Nanobody variants against a carrier domain-containing protein

The starting design is a 123-residue nanobody seated against a largely helical patch of its target, a carrier domain-containing protein.

Target sequence, possibly a single domain: MNTAPRYIALRRILSESARLDVPVDQIEDATDLYDHGLSSLATVQIMLAVEDAFDIEIPDAMLTRRLFQSIDSLAAAVLSLAVNKAEV

Starting nanobody: EVQLVESGGRLVRTGGSLRLSCAASGFTISTSDMGWFRQAPGKEREVVAAILGPGGRTTHASFVKGRFTISRDNAKNTVYLQMNSLKPEDTAVYYCAAEFRDESNGYAYYEYWGQGTQVTVSS

Predicted complex (target, then binder):
Amino acid sequence: MNTAPRYIALRRILSESARLDVPVDQIEDATDLYDHGLSSLATVQIMLAVEDAFDIEIPDAMLTRRLFQSIDSLAAAVLSLAVNKAEV
Amino acid sequence: EVQLVESGGRLVRTGGSLRLSCAASGFTISTSDMGWFRQAPGKEREVVAAILGPGGRTTHASFVKGRFTISRDNAKNTVYLQMNSLKPEDTAVYYCAAEFRDESNGYAYYEYWGQGTQVTVSS
């Protein structure tokens, strides 16, 4: 279980929004979230919570099933988008 | 039985306005998450707006910023999408979706979809 700040924040978002069939602390970083009941409306809540929490905008091209497949896939997207938002 | 029926989709001109309706039956919308999604030709289905739980908090996708508004009328068990300043890129089939808890099946959450309503925005 990765303990980086973005992983902690993502697990919090999932616990509040994803309505999975098990508690989020029983889910590994690579676990397929759709196997645990992730719905299309839950992905809406997660996407918006992620954009608010990390002050990012997820491009339309990234809003695919693959993005929401695991904590790892969300974390990779957050890292990529946060780096692009970094100062210059 | 749970049913969602969208209506209101039609041809409108660029800059026009339209209101979509999603009439729900078989459950009470006031405690459910509900949302509008759209799918344009050749594109994946994408979220437009959602209205969340008993508090009725709303969220809107960034690409509709300030132009579309989701709302609900609990007395009519109906969710709306008010669409203003329409653009050709808003052309899509618009779907209503709901998530609710089925207590008779061990408290599982279920996702339901309407059949969709076509919105076409001409230049």
């Amino acid at each position: 279980m990765n303990t980086a700040p973005r992983y902690i924040a993502l697990r919090r978002i999932l616990s509040e929004s994803a309505r999975l069939d098990v508690p989020v602390d029983q889910i590994e970083d690579a676990t397929d979230l759709y196997d645990h009941g992730l719905s299309s409306l839950a992905t809406v809540q997660i996407m918006l919570a992620v954009e608010d929490a990390f002050d990012i905008e997820i491009p339309d091209a990234m809003l695919t099933r693959r993005l929401f497949q695991s904590i790892d896939s969300l974390a990779a997207a957050v890292l990529s988008l946060a780096v692009n938002k970094a100062e210059v | 039985e749970v049913q969602l029926v969208e209506s209101g989709g039609r041809l409108v001109r660029t800059g026009g306005s339209l209101r979509l309706s999603c009439a729900a039956s078989g459950f009470t919308i006031s405690t459910s998450d509900m949302g509008w999604f759209r799918q344009a030709p050749g594109k994946e289905r994408e979220v437009v707006a959602a209205i969340l739980g008993p508090g009725g908090r709303t969220t809107h996708a960034s690409f509709v910023k300030g132009r579309f508004t989701i709302s609900r009328d609990n007395a009519k068990n109906t969710v709306y999408l008010q669409m203003n300043s329409l653009k050709p890129e808003d052309t899509a089939v618009y779907y209503c979706a709901a998530e609710f808890r089925d207590e008779s099946n061990g408290y599982a959450y279920y996702e339901y979809w309407g059949q969709g309503t076509q919105v076409t925005v001409s230049s």

Numbering runs sequentially along each chain, not by an antibody scheme. The nanobody's Asp33 and Glu99 form salt bridges with target Arg19, and its Glu111 hydrogen-bonds to the backbone of target Ser40 and Leu41. Framework residues Phe37, Val47 and Trp113 together cover target Ser40, Leu41 and Val44, while CDR2 rests on target Gln45 and Leu48. Every structure here, like every gain or loss, is a computational estimate rather than a measurement.

Mutant 1. In CDR1, Asp33 goes to Asn and Gly35 to Tyr. Asp33 pairs with target Arg19 and hydrogen-bonds to target Gln45, while Gly35 grazes target Leu41. The mutant ranks far lower than the start, with no reliable placement on the target. Lost charge or crowding by the new ring could each be responsible.

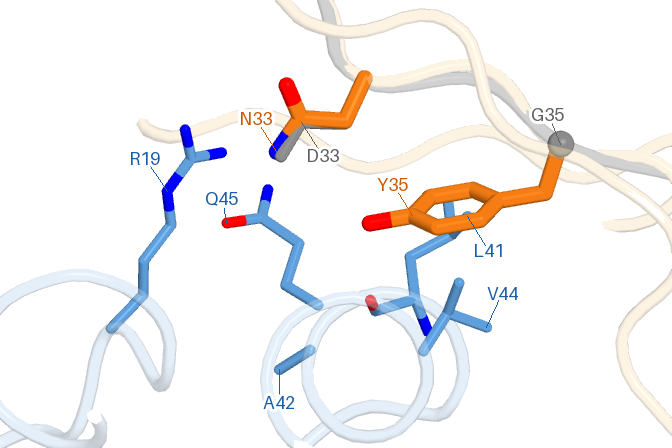
Asp33 to Asn and Gly35 to Tyr laid onto the starting pose, with old side chains gray, new ones orange, and target residues, including Arg19, Leu41 and Gln45, blue. In every panel, a dashed line is a polar contact in that particular model; the text counts only contacts that most of the models share.

Mutant 2. The swaps are Glu99 to Tyr and Tyr109 to His, in CDR3. Besides its salt bridge, Glu99 hydrogen-bonds to target Ser39 and touches target Leu41; Tyr109 lies against target Arg19. The pair is predicted to bind far worse, and its position is uncertain. Both swaps alter partners of that arginine, which may leave it poorly held.

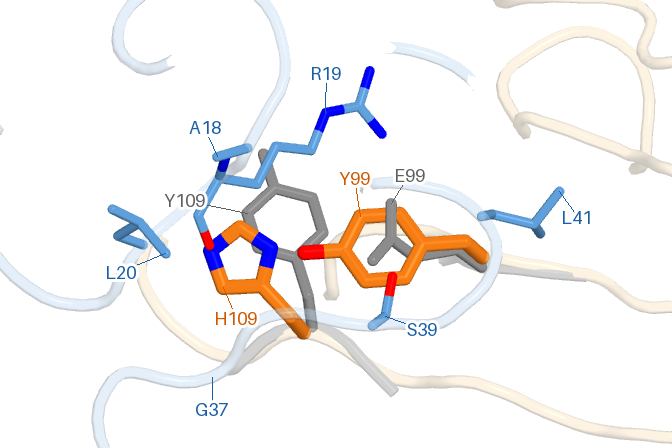
Glu99 to Tyr and Tyr109 to His on the starting pose, near target Arg19, Ser39 and Leu41.

Mutant 3. Met34 to Ser in CDR1 comes with Tyr109 to Trp in CDR3. Met34 only brushes target Leu41, and Tyr109 leans on target Arg19. This mutant comes out ahead in the prediction and becomes the current lead. Ser34 stays marginal, Trp109 keeps the arginine contact, and the nanobody's Glu99 now also rests against that arginine. The broader indole may support its flat, charged group better, though neither swap is tested alone.

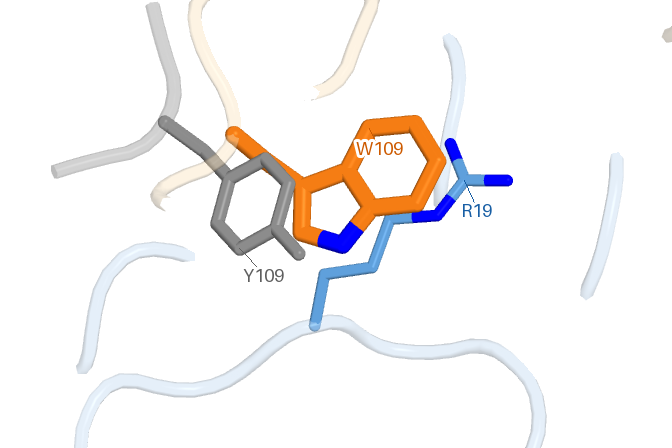
Tyr109 to Trp beside target Arg19.

Mutant 4. Asp33 goes to Tyr and, in CDR2, Leu52 to Asp. Asp33 holds target Arg19 and Gln45, while Leu52 skims target Val44, Gln45 and Leu48. The combination is computed to be strongly unfavorable against the current lead, and no dependable pose emerges. Tyrosine cannot replace the salt bridge, and a carboxylate probably suits the partly hydrophobic surface near position 52 poorly.

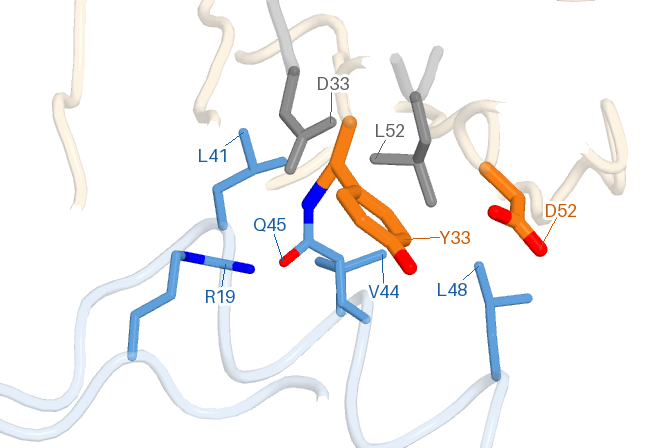
Asp33 to Tyr and Leu52 to Asp, with target Arg19, Val44, Gln45 and Leu48.

Mutant 5. CDR3 takes Glu99 to Ala and Glu111 to Arg. Glu99 engages target Arg19, Ser39 and Leu41; Glu111 sits against target Ser39 and Ser40 and bonds to the nearby backbone. The mutant falls far behind in the prediction, without a settled pose. Alanine cannot form a salt bridge, and arginine's side chain cannot accept hydrogen bonds from backbone amides, so either swap might suffice.

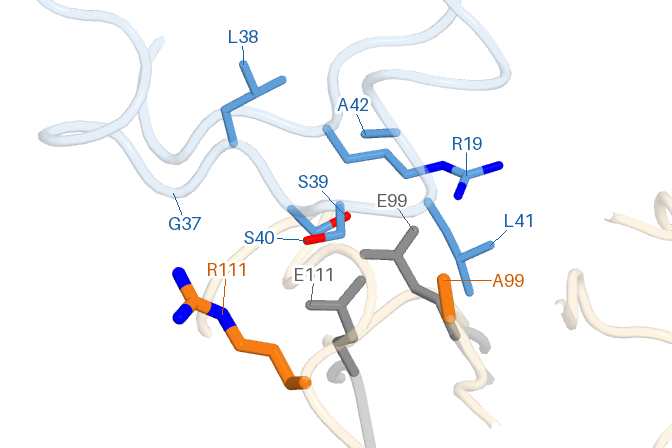
Glu99 to Ala and Glu111 to Arg on the earlier pose, near target Arg19, Ser39, Ser40 and Leu41.

Mutant 6. Ile29 to Val in CDR1 accompanies Tyr107 to Gly in CDR3. Neither old residue touches the target consistently. The mutant is predicted to bind better, and both swaps join the current lead. The new residues make no lasting contact either, so the contacts leave the gain unexplained; an effect on loop shape is possible.

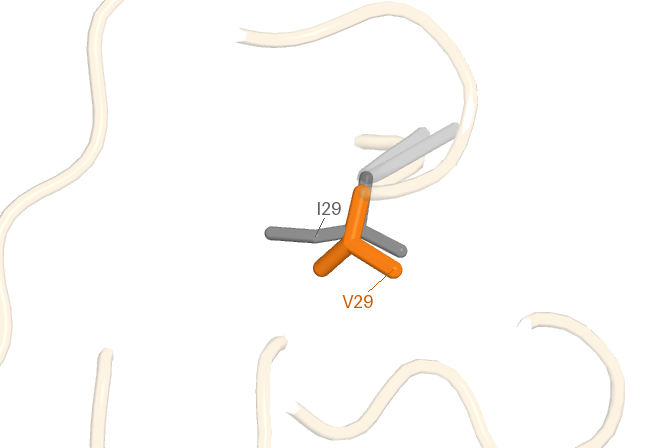
Ile29 to Val, with no target residue near enough to draw.

Mutant 7. Ser34 returns to Met, and Gly55 in CDR2 goes to Glu. Ser34 grazes target Leu41, and Gly55 has no regular target partner. This mutant ranks lower and is dropped. The new residues are just as peripheral, but the nanobody's Glu111 loses its hydrogen bond to target Ser39 and its packing against target Ser40, suggesting an indirect disturbance.

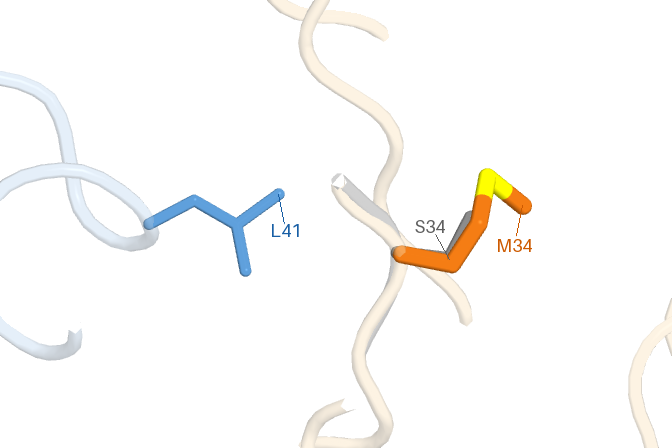
Ser34 to Met near target Leu41.

Mutant 8. Thr59 to Val in CDR2 is paired with Glu111 to Arg. Thr59 rests on target Leu48, while Glu111 hydrogen-bonds to target Ser39 and the backbone of Ser40 and Leu41. The swaps are predicted to impair binding severely, leaving no trustworthy pose. Valine is close to threonine in size, so suspicion falls on the charge reversal shared with mutant 5, although it is not isolated.

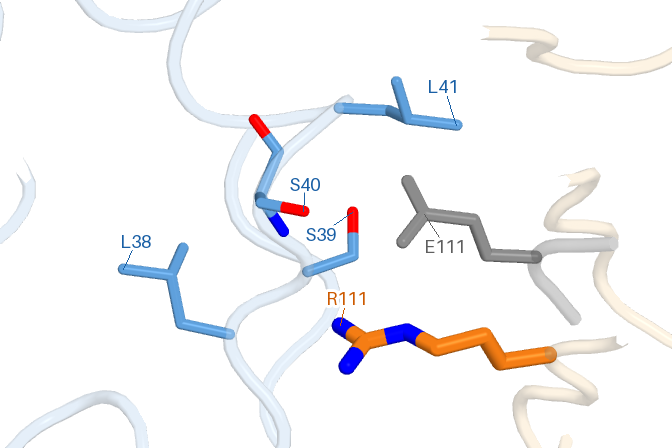
Glu111 to Arg beside target Leu38, Ser39, Ser40 and Leu41.

Mutant 9. In CDR3, Ala98 goes to Thr and Glu111 to Ser. Ala98 lightly touches target Leu41, and Glu111 bonds along target Ser39 to Leu41. The mutant ranks far below the current lead. Thr98 remains marginal, and Ser111 only brushes target Ser39, with the hydrogen bonds gone. Serine is polar but uncharged, and probably too short to stand in for glutamate.

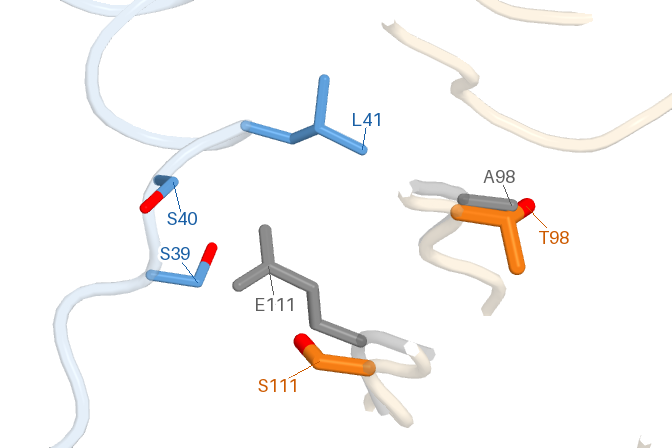
Ala98 to Thr and Glu111 to Ser, with target Ser39, Ser40 and Leu41.

Mutant 10. The swaps are Trp109 to Ser and Glu111 to Tyr. Trp109 covers target Arg19, and Glu111 holds target Ser39 to Leu41. Predicted binding is far worse, and the nanobody cannot be placed with confidence. Serine likely offers the arginine little surface, while tyrosine puts a bulky, neutral ring where a carboxylate fits.

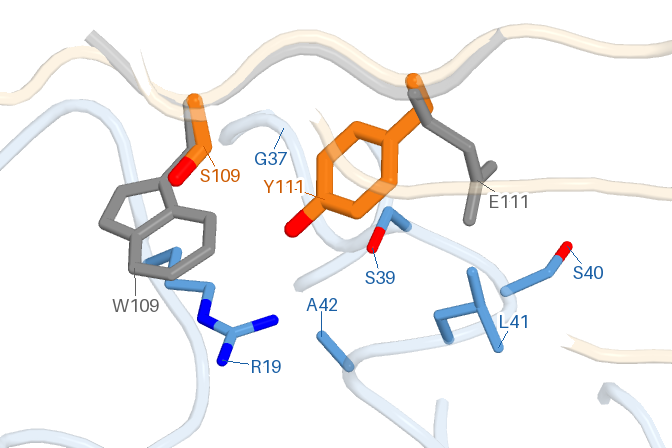
Trp109 to Ser and Glu111 to Tyr on the earlier pose, near target Arg19, Ser39, Ser40 and Leu41.

Mutant 11. Ser34 to Met now comes with Tyr110 to Thr in CDR3. Ser34 skims target Leu41, and Tyr110 makes no consistent contact. The pair is computed to be favorable and is carried into the current lead. Neither new residue adds a contact, but framework Glu44 gains a hydrogen bond to the backbone of target Arg65, while the nanobody's Glu111 loses its bond to target Ser39. Since mutant 7 also carries Met34, the opposite outcomes probably reflect the accompanying swaps.

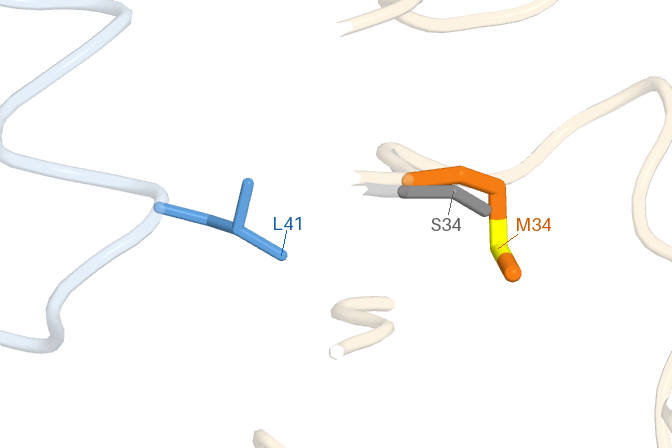
Ser34 to Met, shown with target Leu41.

Mutant 12. Glu99 goes to His, and Thr110 back to Tyr. Glu99 pairs with target Arg19, bonds to target Ser39 and lies against target Leu41; Thr110 has no lasting target contact. The mutant comes out far behind in the prediction, its pose unresolved. The reversal may contribute, but a mostly neutral histidine seems a poor partner for arginine.

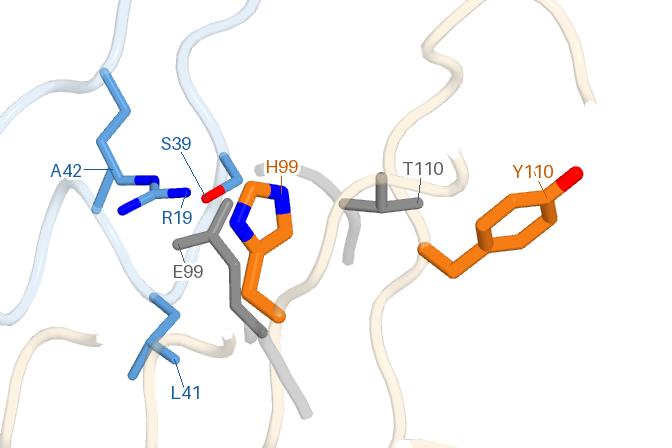
Glu99 to His and Thr110 to Tyr, with target Arg19, Ser39 and Leu41.

Mutant 13. Glu99 to His is combined with Gly106 to Pro, also in CDR3. Glu99 has the same partners, and Gly106 has no steady one on the target. This mutant ranks far lower, with no credible pose. Proline could strain the loop, but every mutant lacking Glu99 fares similarly, which points toward a need for its carboxylate.

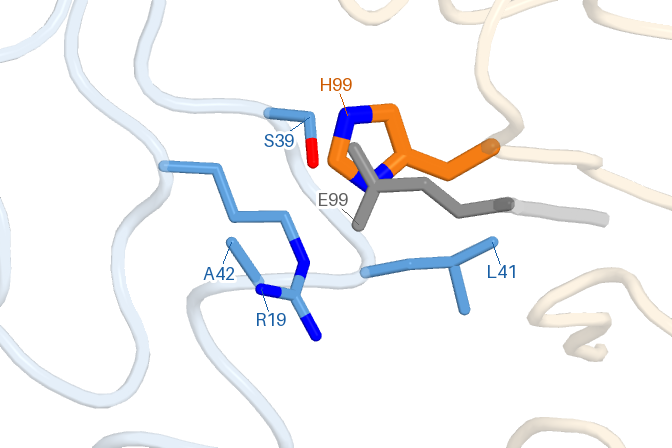
Glu99 to His among target Arg19, Ser39, Leu41 and Ala42.

Mutant 14. Leu52 goes to Thr and, at the base of CDR3, Ala97 to Phe. Leu52 brushes target Val44, Gln45 and Leu48, and Ala97 just reaches target Leu41. The swaps are predicted to impair binding greatly, and the placement becomes unreliable. Such light contacts explain little, though there may be no room for a phenyl ring at position 97.

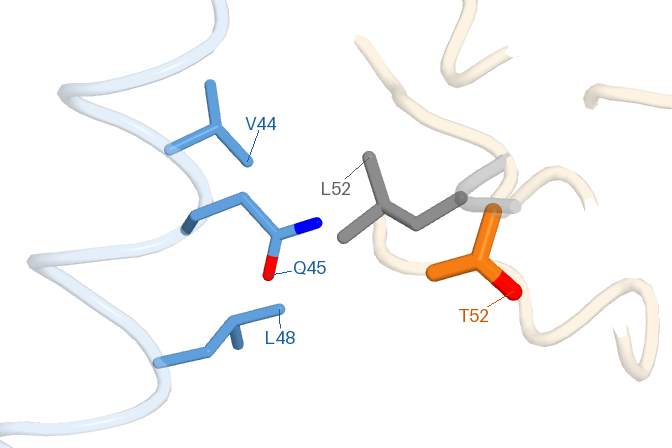
Leu52 to Thr on the earlier pose, facing target Val44, Gln45 and Leu48.

Mutant 15. Ala98 to Met joins Glu111 to His. Ala98 grazes target Leu41, while Glu111 bonds to the backbone of target Ser40 and Leu41. The result is computed to be highly unfavorable, and the pose shifts. Met98 has no stable contact, and His111 merely skims target Ser40. The nanobody's Ala50 and Leu52 settle on target Leu41, and its Thr59 on target Val44. Its Asp33 loses the bond to target Gln45, and its Arg57 leaves target Leu48 and Asp52. Losing the backbone anchor, adding bulk at position 98, or both may displace the nanobody.

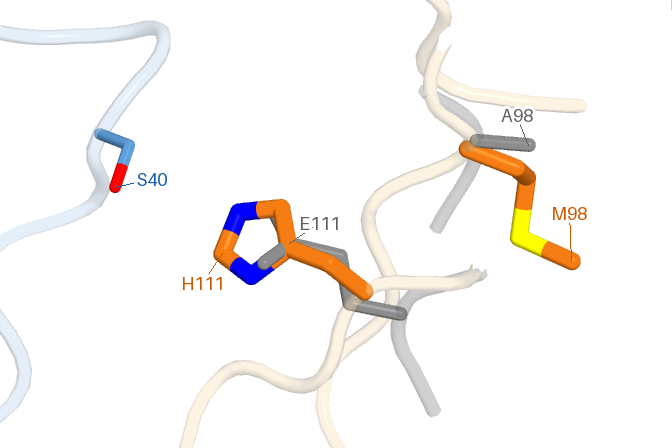
Ala98 to Met and Glu111 to His with target Ser40, the earlier nanobody laid onto the new pose.

Mutant 16. Gly35 goes to Ala and, in CDR2, Arg57 to Gln. Gly35 scarcely touches target Leu41; Arg57 lies along target Leu48 and forms a salt bridge with target Asp52. The mutant is predicted to bind far worse and is dropped. Ala35 now presses on target Leu41, but Gln57 holds no steady contact. The lost arginine interactions may outweigh the added packing, or the new methyl may itself crowd the interface.

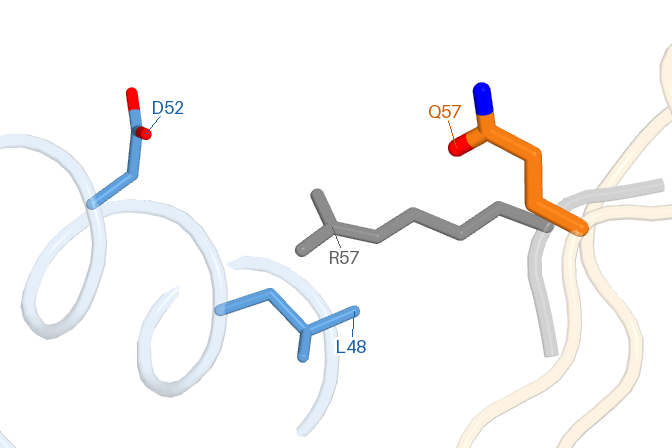
Arg57 to Gln, with target Leu48 and Asp52.

The best design overall is mutant 11, which ranks far higher than the start and has a confidently predicted interface. Its net swaps are Ile29 to Val, Tyr107 to Gly, Tyr109 to Trp and Tyr110 to Thr.

Final nanobody: EVQLVESGGRLVRTGGSLRLSCAASGFTVSTSDMGWFRQAPGKEREVVAAILGPGGRTTHASFVKGRFTISRDNAKNTVYLQMNSLKPEDTAVYYCAAEFRDESNGGAWTEYWGQGTQVTVSS

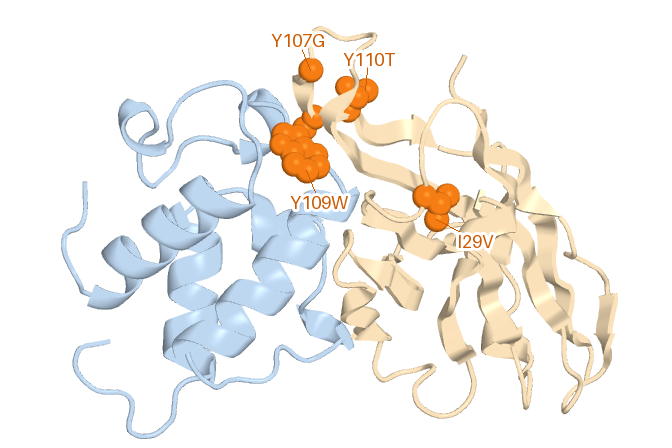
The final complex, with the target pale blue, the nanobody pale orange and side chains that differ from the start as orange spheres.

Against this target, the predictions favor a binder with well-placed acidic side chains: Asp33 and Glu99 for target Arg19, and Glu111 for the backbone of target Ser40 and Leu41. They also favor an aromatic residue at position 109 against that arginine, and Arg57 reaching across target Leu48 to Asp52. The binder's Phe37, Val47, Thr59 and Trp113 supply packing along the helical patch, while its Ser62 and Phe63 hydrogen-bond to target Asp60 and its Glu44 to the backbone of target Arg65. The predictions disfavor neutralizing or reversing the charges at 33, 57, 99 and 111, and possibly adding bulk at 35, 97 and 98, near target Leu41. Because the swaps come in pairs, these preferences are inferences, best supported at Glu99 and Glu111.